# Questions at a Greasy, Glycine-Lined Site: A Nanobody Against a Rieske Domain-Containing Protein

How does a nanobody hold a surface that offers so few side chains to grip? The target is a Rieske domain-containing protein, and the patch in question runs past Gly34 and Gly35, which present mostly backbone. Around them lie greasy residues (Ile10, Ile15, Phe37, Ile92) and charged ones (Lys14, Lys55, Glu58, Glu95). A binder here must fit against bare backbone, cover the greasy spots and place its charges with care. All the structures and binding effects described here come from computation; nobody has measured them.

Target sequence: MPNWYKVAKISDLKIGEGKTVDIHGKPIALFNNGGTFQAIDNTCPHRGGSLGEGKLKENCVVCPLHQWTFNLETGQNIRNTAVKLNVYPTKIEGEEVWIEI

Starting nanobody: QVQLVESGGGLVQAGGSLRLSCAASGSVSSIYAYGWYRQAPGKERELVAAINRDDDDTYYADSVKGRFTISRDNAKNTVYLQMNSLKPEDTAVYYCAAMTLLSNKPYWGQGTQVTVSS

Residues are numbered sequentially along each chain. In the starting model, the binder's Tyr32 lies against the target's Ile10, Gly35, Phe37 and Ile92, and its Asn104 hydrogen-bonds to Thr90 and to the backbone of Phe37. This nanobody is the first reference; a mutant replaces it only if it is predicted to bind better.

1. What do larger side chains do near the target's Ile15, in the mutant p.Ala33Tyr + p.Asn52Ile? Together the swaps are predicted to be plainly harmful, and the reference stays. Ala33 in CDR1 and Asn52 in CDR2 each make only slight contact with Ile15. The mutant's pose is uncertain, so its contacts are unknown; the added bulk may simply fit poorly.

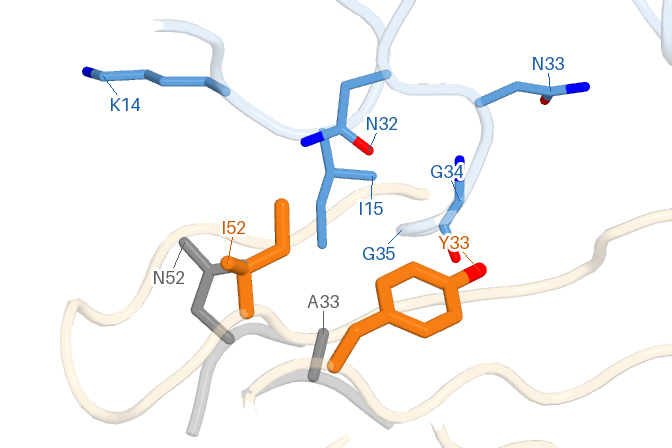
The swaps p.Ala33Tyr and p.Asn52Ile (new side chains orange, old ones gray) laid onto the earlier pose, with target residues including Ile15, Gly34 and Gly35 in blue. Throughout, dashed lines are the polar contacts of just the one model drawn; the text follows the consensus of the predictions, so the two can differ.

2. Can a flexible amide replace the CDR1 ring while a CDR3 side chain also changes, as in p.Tyr32Gln + p.Leu101Met? This mutant is predicted to be plainly harmful, so the reference is kept. Tyr32 covers Ile10, Gly35, Phe37 and Ile92 and hydrogen-bonds to the backbone of Gly35, while Leu101 rests on Glu95. No reliable pose shows what replaces these contacts. Glutamine's lack of an aromatic ring is a likely factor, but the swaps were not separated.

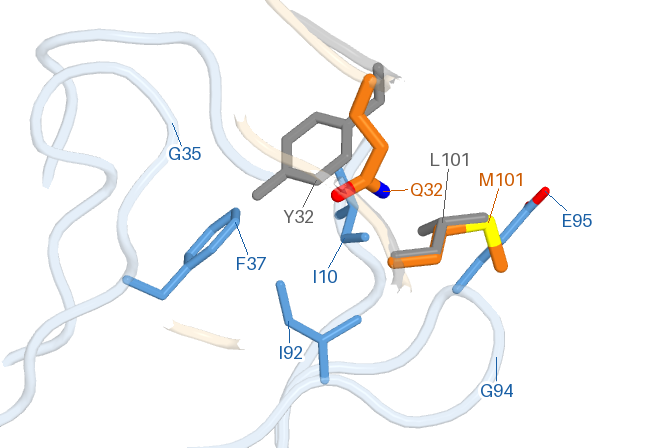
The swaps p.Tyr32Gln and p.Leu101Met laid onto the earlier pose, with target residues including Ile10, Gly35, Phe37 and Glu95.

3. What if an acid in CDR2 turns greasy and a CDR3 side chain shrinks, in p.Asp57Leu + p.Leu101Ala? The pair is predicted to be plainly harmful, and the reference is unchanged. Asp57 sits against the target's Lys14, and Leu101 against Glu95. The new arrangement cannot be modelled with confidence. Losing a negative charge beside a lysine may hurt, as may losing bulk at 101.

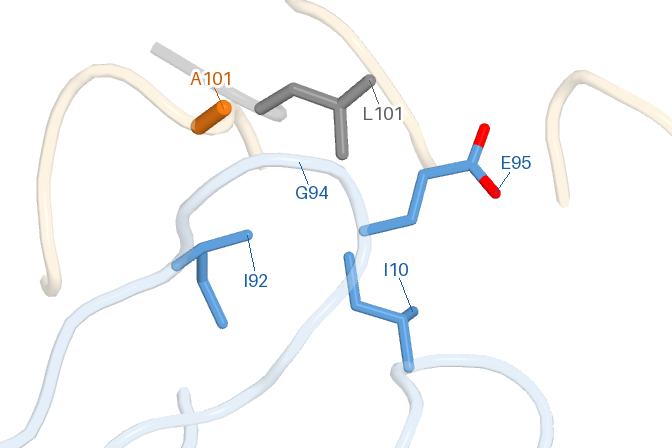
The swap p.Leu101Ala, with the target's Ile10, Ile92, Gly94 and Glu95.

4. Do two aromatic rings suit the tip of CDR3, in p.Ser103Phe + p.Asn104Tyr? They are predicted to be plainly harmful together, and the reference stands. Ser103 only grazes Ile92, but Asn104 hydrogen-bonds to Thr90 and to the backbone of Phe37. The mutant has no trustworthy pose. Tyrosine is much larger than asparagine and lacks its amide, which probably makes those bonds hard to replace.

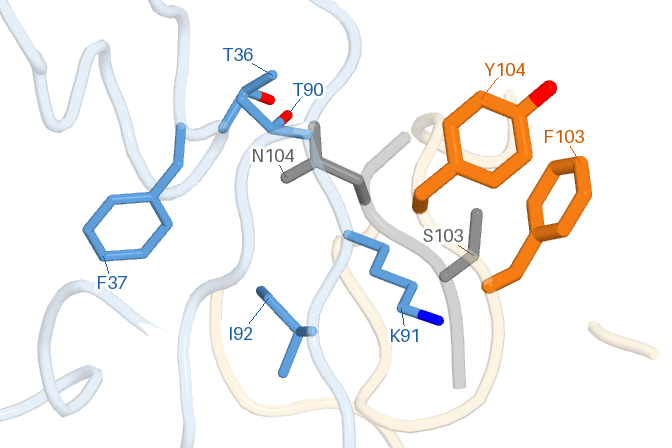
The swaps p.Ser103Phe and p.Asn104Tyr, with the target's Thr36, Phe37, Thr90, Lys91 and Ile92.

5. Does a greasy side chain at position 52 help by itself, in p.Asn52Leu? The swap is predicted to be plainly harmful, so the reference remains. Asn52 in CDR2 makes only a light contact with the target's Ile15, and the model gives no dependable view of the leucine. The old contact is too slight to explain the result.

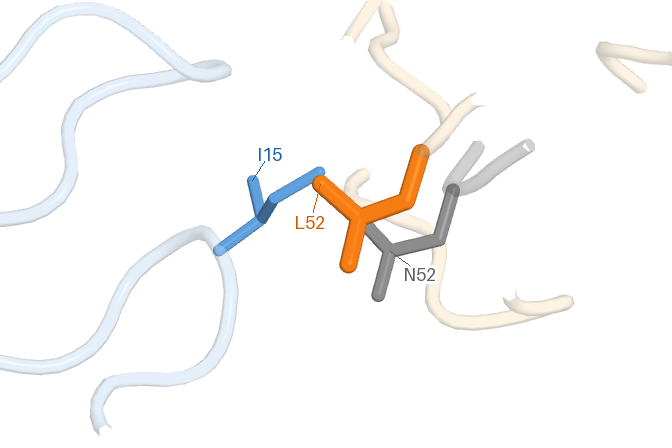
The swap p.Asn52Leu, with the target's Ile15.

6. What does a modest increase in size do at CDR1, in p.Ala33Val? This swap is predicted to be strongly helpful, and the mutant becomes the reference. Where Ala33 just grazed Ile15, Val33 rests against both Ile15 and Gly35. The binder's Asp57 also gains a hydrogen bond to the backbone of Ile15. Valine probably adds greasy surface without the bulk of a large ring.

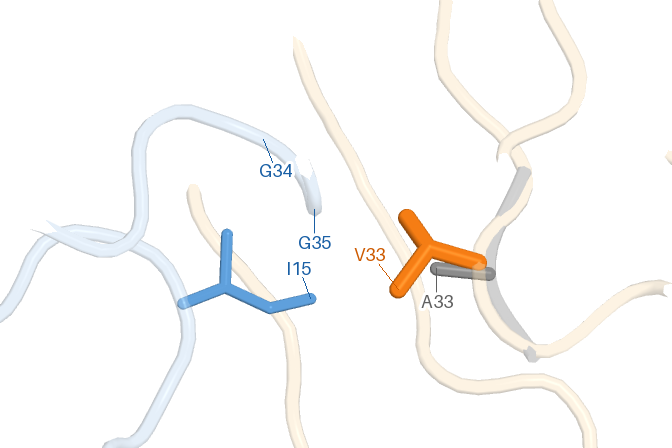
The swap p.Ala33Val, with the target's Ile15, Gly34 and Gly35.

7. How does CDR3 respond to a reshaped greasy residue and a new ring beside it, in p.Leu101Ile + p.Leu102Tyr? The pair is predicted to be helpful, and both swaps are carried forward. Ile101 keeps the contact with Glu95, and Tyr102 lightly touches Ile92, where Leu102 had no steady contact. Elsewhere Met99 reaches Thr36 and Asp57 settles against Ile15, while Tyr32 loses Ile92. Asn104's hydrogen bond moves from the backbone of Ile92 to that of Phe37. These mixed changes do not show which swap matters.

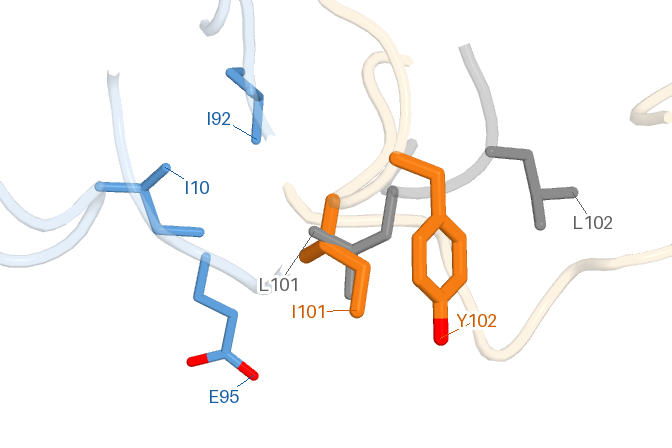
The swaps p.Leu101Ile and p.Leu102Tyr, with the target's Ile10, Ile92 and Glu95.

8. Can CDR2 give up both an acid and a ring, in p.Asp57Gly + p.Tyr59Leu? The mutant is predicted to be strongly harmful, and the reference holds. Leu59 still covers Ile15 and Gly16, but Gly57 loses the contact with Lys14 and the hydrogen bond to Ile15's backbone. Other binder contacts go too: Val33 with Ile15, Met99 with Thr36, and the salt bridge from Asp62 to Lys55. Glycine has no side chain to do aspartate's work, which may contribute.

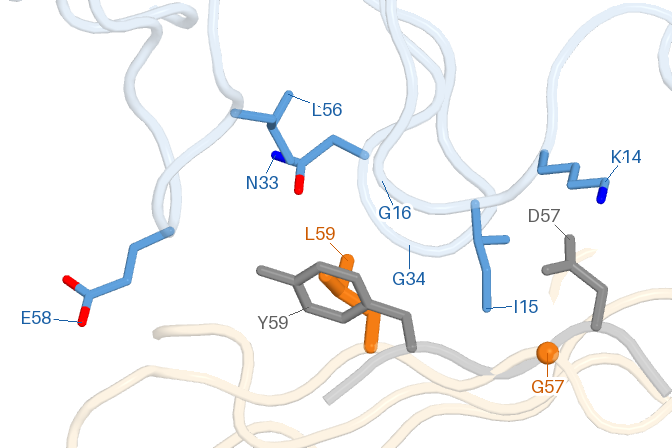
The swaps p.Asp57Gly and p.Tyr59Leu, with target residues including Lys14, Ile15, Gly16 and Glu58.

9. What do new charges do in CDR1 and CDR2, in p.Tyr32Glu + p.Asn52Arg? Together they are predicted to be strongly harmful, leaving the reference in place. Tyr32 rests on Ile10 and Gly35, and Asn52 grazes Ile15; the mutant's own contacts cannot be resolved. A charged side chain is probably a poor match for greasy isoleucines, though either swap could be responsible.

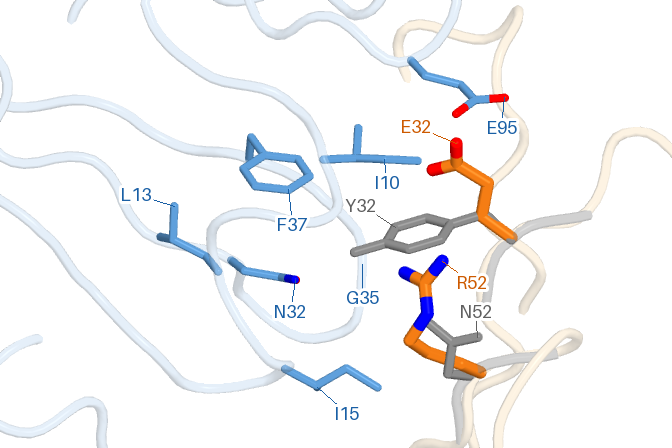
The swaps p.Tyr32Glu and p.Asn52Arg laid onto the earlier pose, with target residues including Ile10, Ile15, Gly35 and Glu95.

10. Is greasy character enough at position 32, and is the hydroxyl needed at 59, in p.Tyr32Val + p.Tyr59Phe? The pair is predicted to be strongly harmful, and the reference does not change. Tyr32 covers Ile10 and Gly35; Tyr59 covers Ile15 and Gly16. With no confident model of the mutant, neither question is settled alone. Valine's missing ring is one plausible cause.

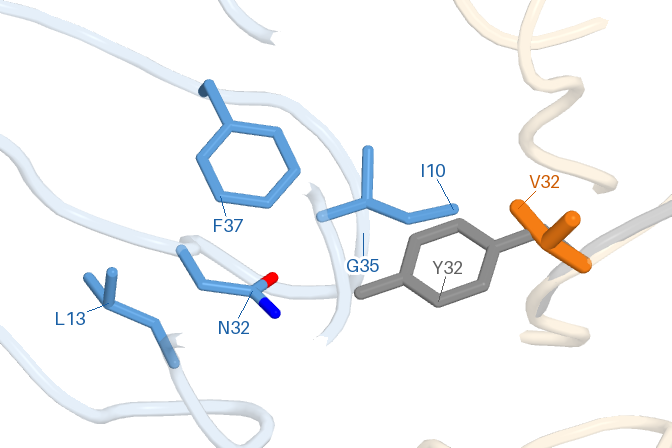
The swap p.Tyr32Val laid onto the earlier pose, with target residues including Ile10, Gly35 and Phe37.

11. What if CDR2 loses its acid while CDR3 gains a base, in p.Asp57Gly + p.Ile101Lys? The mutant is predicted to be harmless, about level with the reference, which is retained. Gly57 keeps only a faint contact with Ile15, losing Lys14 and the backbone hydrogen bond. Lys101 stays against Glu95 and adds Ile10. Lysine's positive charge near Glu95 may offset the loss, but the pair cannot prove it.

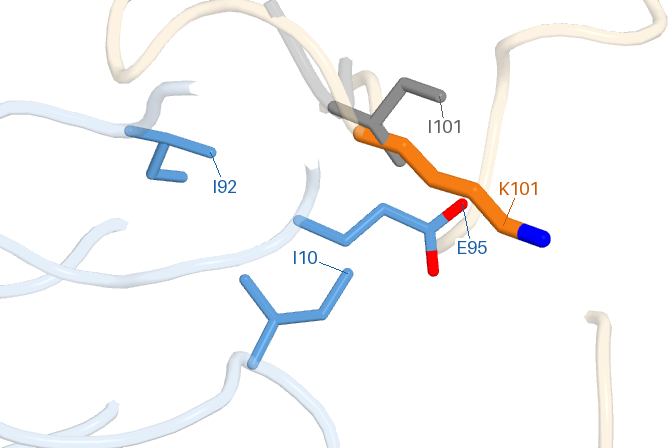
The swap p.Ile101Lys, with the target's Ile10, Ile92 and Glu95.

12. Does an acid work in place of the CDR3 amide, in p.Tyr102Met + p.Asn104Asp? The two swaps are predicted to be strongly harmful, so the reference survives. Asn104 contacts Phe37, Lys91 and Ile92 and hydrogen-bonds to Thr90 and Phe37's backbone; Asp104 keeps only Lys91. Met102 loses the light touch on Ile92. Asn52 gains Ile15 and Ile101 trades Glu95 for Ile92, while Asp57 leaves Ile15. The lost hydrogen bonds are the likeliest reason.

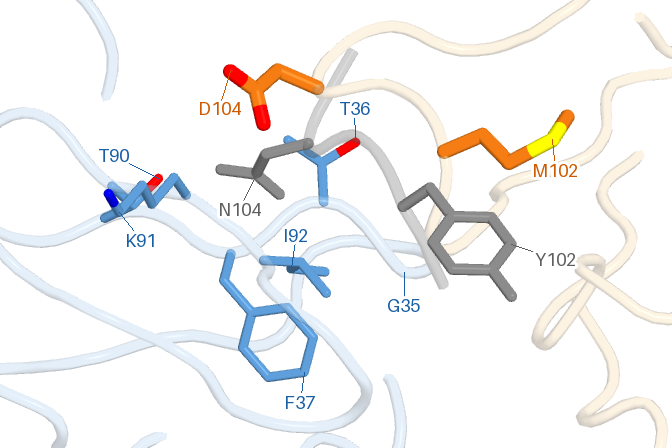
The swaps p.Tyr102Met and p.Asn104Asp, with target residues including Phe37, Thr90, Lys91 and Ile92.

13. Does the kind of positive charge matter at the end of CDR3, in p.Lys105Arg? The swap is predicted to be harmless, and the reference is kept. Neither Lys105 nor Arg105 has a steady contact with the target, and the charge is the same, so little change is unsurprising.

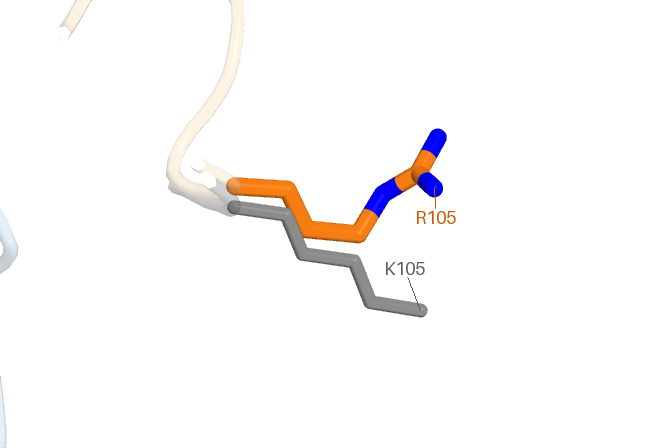
The swap p.Lys105Arg, with no target residue close enough to be drawn.

14. Can a smaller ring serve in CDR1 alongside a trimmed CDR3 residue, in p.Tyr32His + p.Met99Val? The pair is predicted to be helpful, and this mutant becomes the reference. His32 keeps Ile10 and Gly35 and adds a hydrogen bond to Gly35's backbone. Val99 keeps Gly35 but gives up Thr36, while Val33 gains Gly34. Histidine, both aromatic and polar, plausibly suits this spot, though the benefit belongs to the pair.

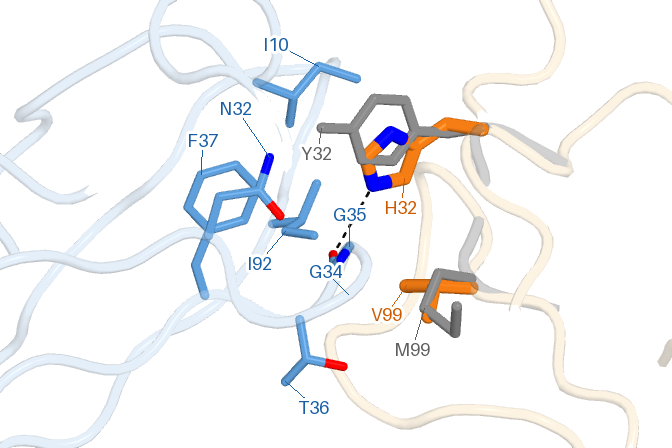
The swaps p.Tyr32His and p.Met99Val, with target residues including Ile10, Gly34, Gly35 and Thr36.

15. Will a small hydroxyl side chain do at position 104, with the ring at 59 removed, in p.Tyr59Leu + p.Asn104Thr? This mutant is predicted to be strongly harmful, and the reference stays. Asn104 touches Thr36, Phe37, Lys91 and Ile92 and holds its two hydrogen bonds; Tyr59 covers Ile15 and Gly16. What the mutant keeps is unclear. Threonine lacks the amide, a probable but unisolated cause.

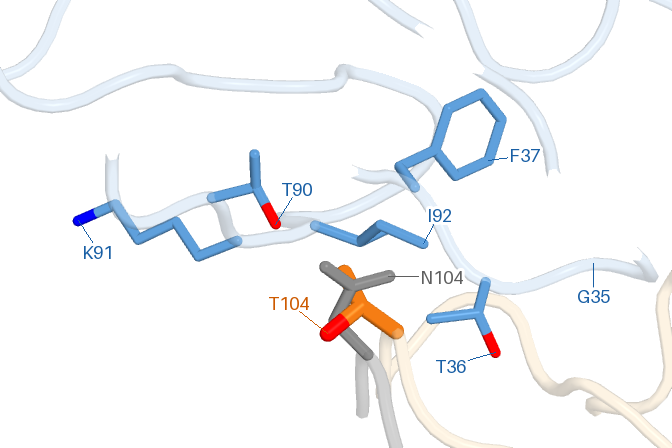
The swap p.Asn104Thr, with target residues including Thr36, Phe37, Thr90 and Lys91.

16. Does the acid at position 54 in CDR2 contribute, judging by p.Asp54Gly? Its removal is predicted to be harmless, and the reference is retained. Neither residue has a steady contact with the target, which fits the absence of any clear effect.

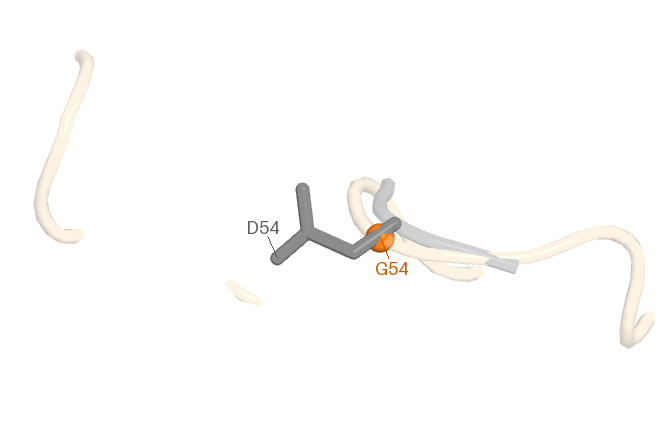
The swap p.Asp54Gly, with no target residue close enough to be drawn.

17. Can position 33 take a polar ring, in p.Val33His? The swap is predicted to be strongly harmful, so the reference is unchanged. Val33 lies against Ile15, Gly34 and Gly35, and the histidine mutant has no dependable pose. Histidine is larger and more polar than valine, probably a poor match for this snug, greasy contact.

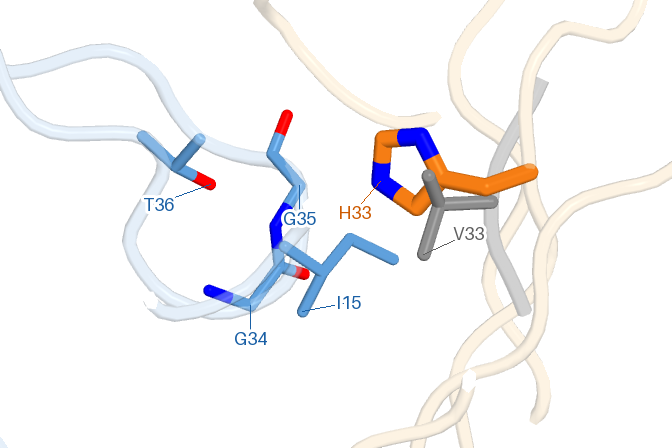
The swap p.Val33His, with the target's Ile15, Gly34, Gly35 and Thr36.

18. What happens when CDR2's acid becomes a base and CDR3's amide becomes greasy, in p.Asp57Arg + p.Asn104Leu? The pair is predicted to be strongly harmful, and the reference stands. Asp57 contacts Lys14 and Ile15 and hydrogen-bonds to Ile15's backbone; Asn104 bonds to Thr90 and Phe37's backbone. The replacements cannot be placed reliably. Arginine would bring like charge towards Lys14, and leucine cannot hydrogen-bond through its side chain, so either may weaken the predicted binding.

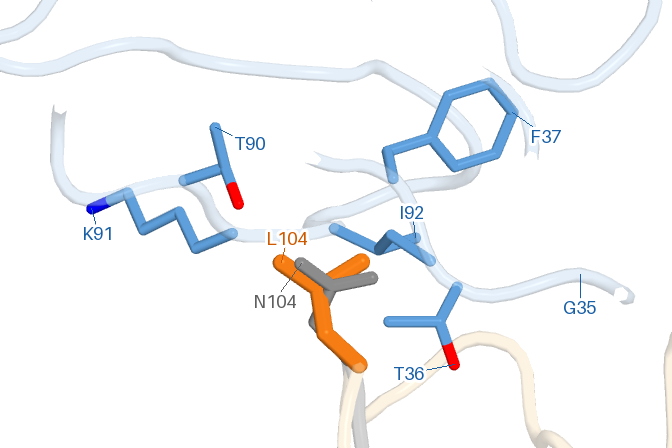
The swap p.Asn104Leu laid onto the earlier pose, with target residues including Thr36, Phe37, Thr90 and Ile92.

The overall best is therefore the mutant from the fourteenth trial. It carries p.Tyr32His, p.Ala33Val, p.Met99Val, p.Leu101Ile and p.Leu102Tyr, and is predicted to bind far better than the starting nanobody.

Final nanobody: QVQLVESGGGLVQAGGSLRLSCAASGSVSSIHVYGWYRQAPGKERELVAAINRDDDDTYYADSVKGRFTISRDNAKNTVYLQMNSLKPEDTAVYYCAAVTIYSNKPYWGQGTQVTVSS

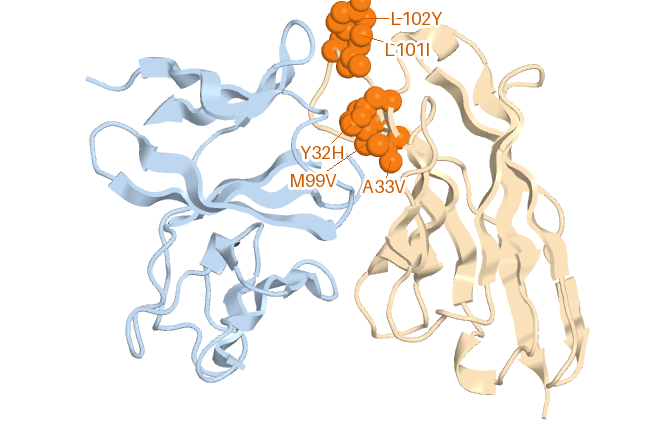
The whole final complex, with the target pale blue, the binder pale orange and the side chains that differ from the start as orange spheres.

What does this target want from a binder? The predictions favor a compact, greasy residue at position 33 to meet Ile15 and the glycines: valine beats alanine, and histidine fails there when tested alone. At 32 they favor an aromatic ring that can also hydrogen-bond, tyrosine or histidine, over glutamine, glutamate or valine, though each was tested in a pair. Asparagine at 104 looks central, since every mutant replacing it does worse, again always with a partner. Tyrosine at 59 is best kept on similar, equally paired evidence.

Asp57 suits Lys14 and the backbone of Ile15, yet its loss is tolerated when lysine sits at 101. Position 101 accepts isoleucine or lysine beside Glu95, while methionine and alanine appear only in losing pairs. Asn52 is better left alone, as leucine there is harmful by itself. Positions 54 and 105, away from the target, tolerate the swaps tried. Above all, the predictions advise against excess bulk at 33 and against giving up the hydrogen bonds of Asn104.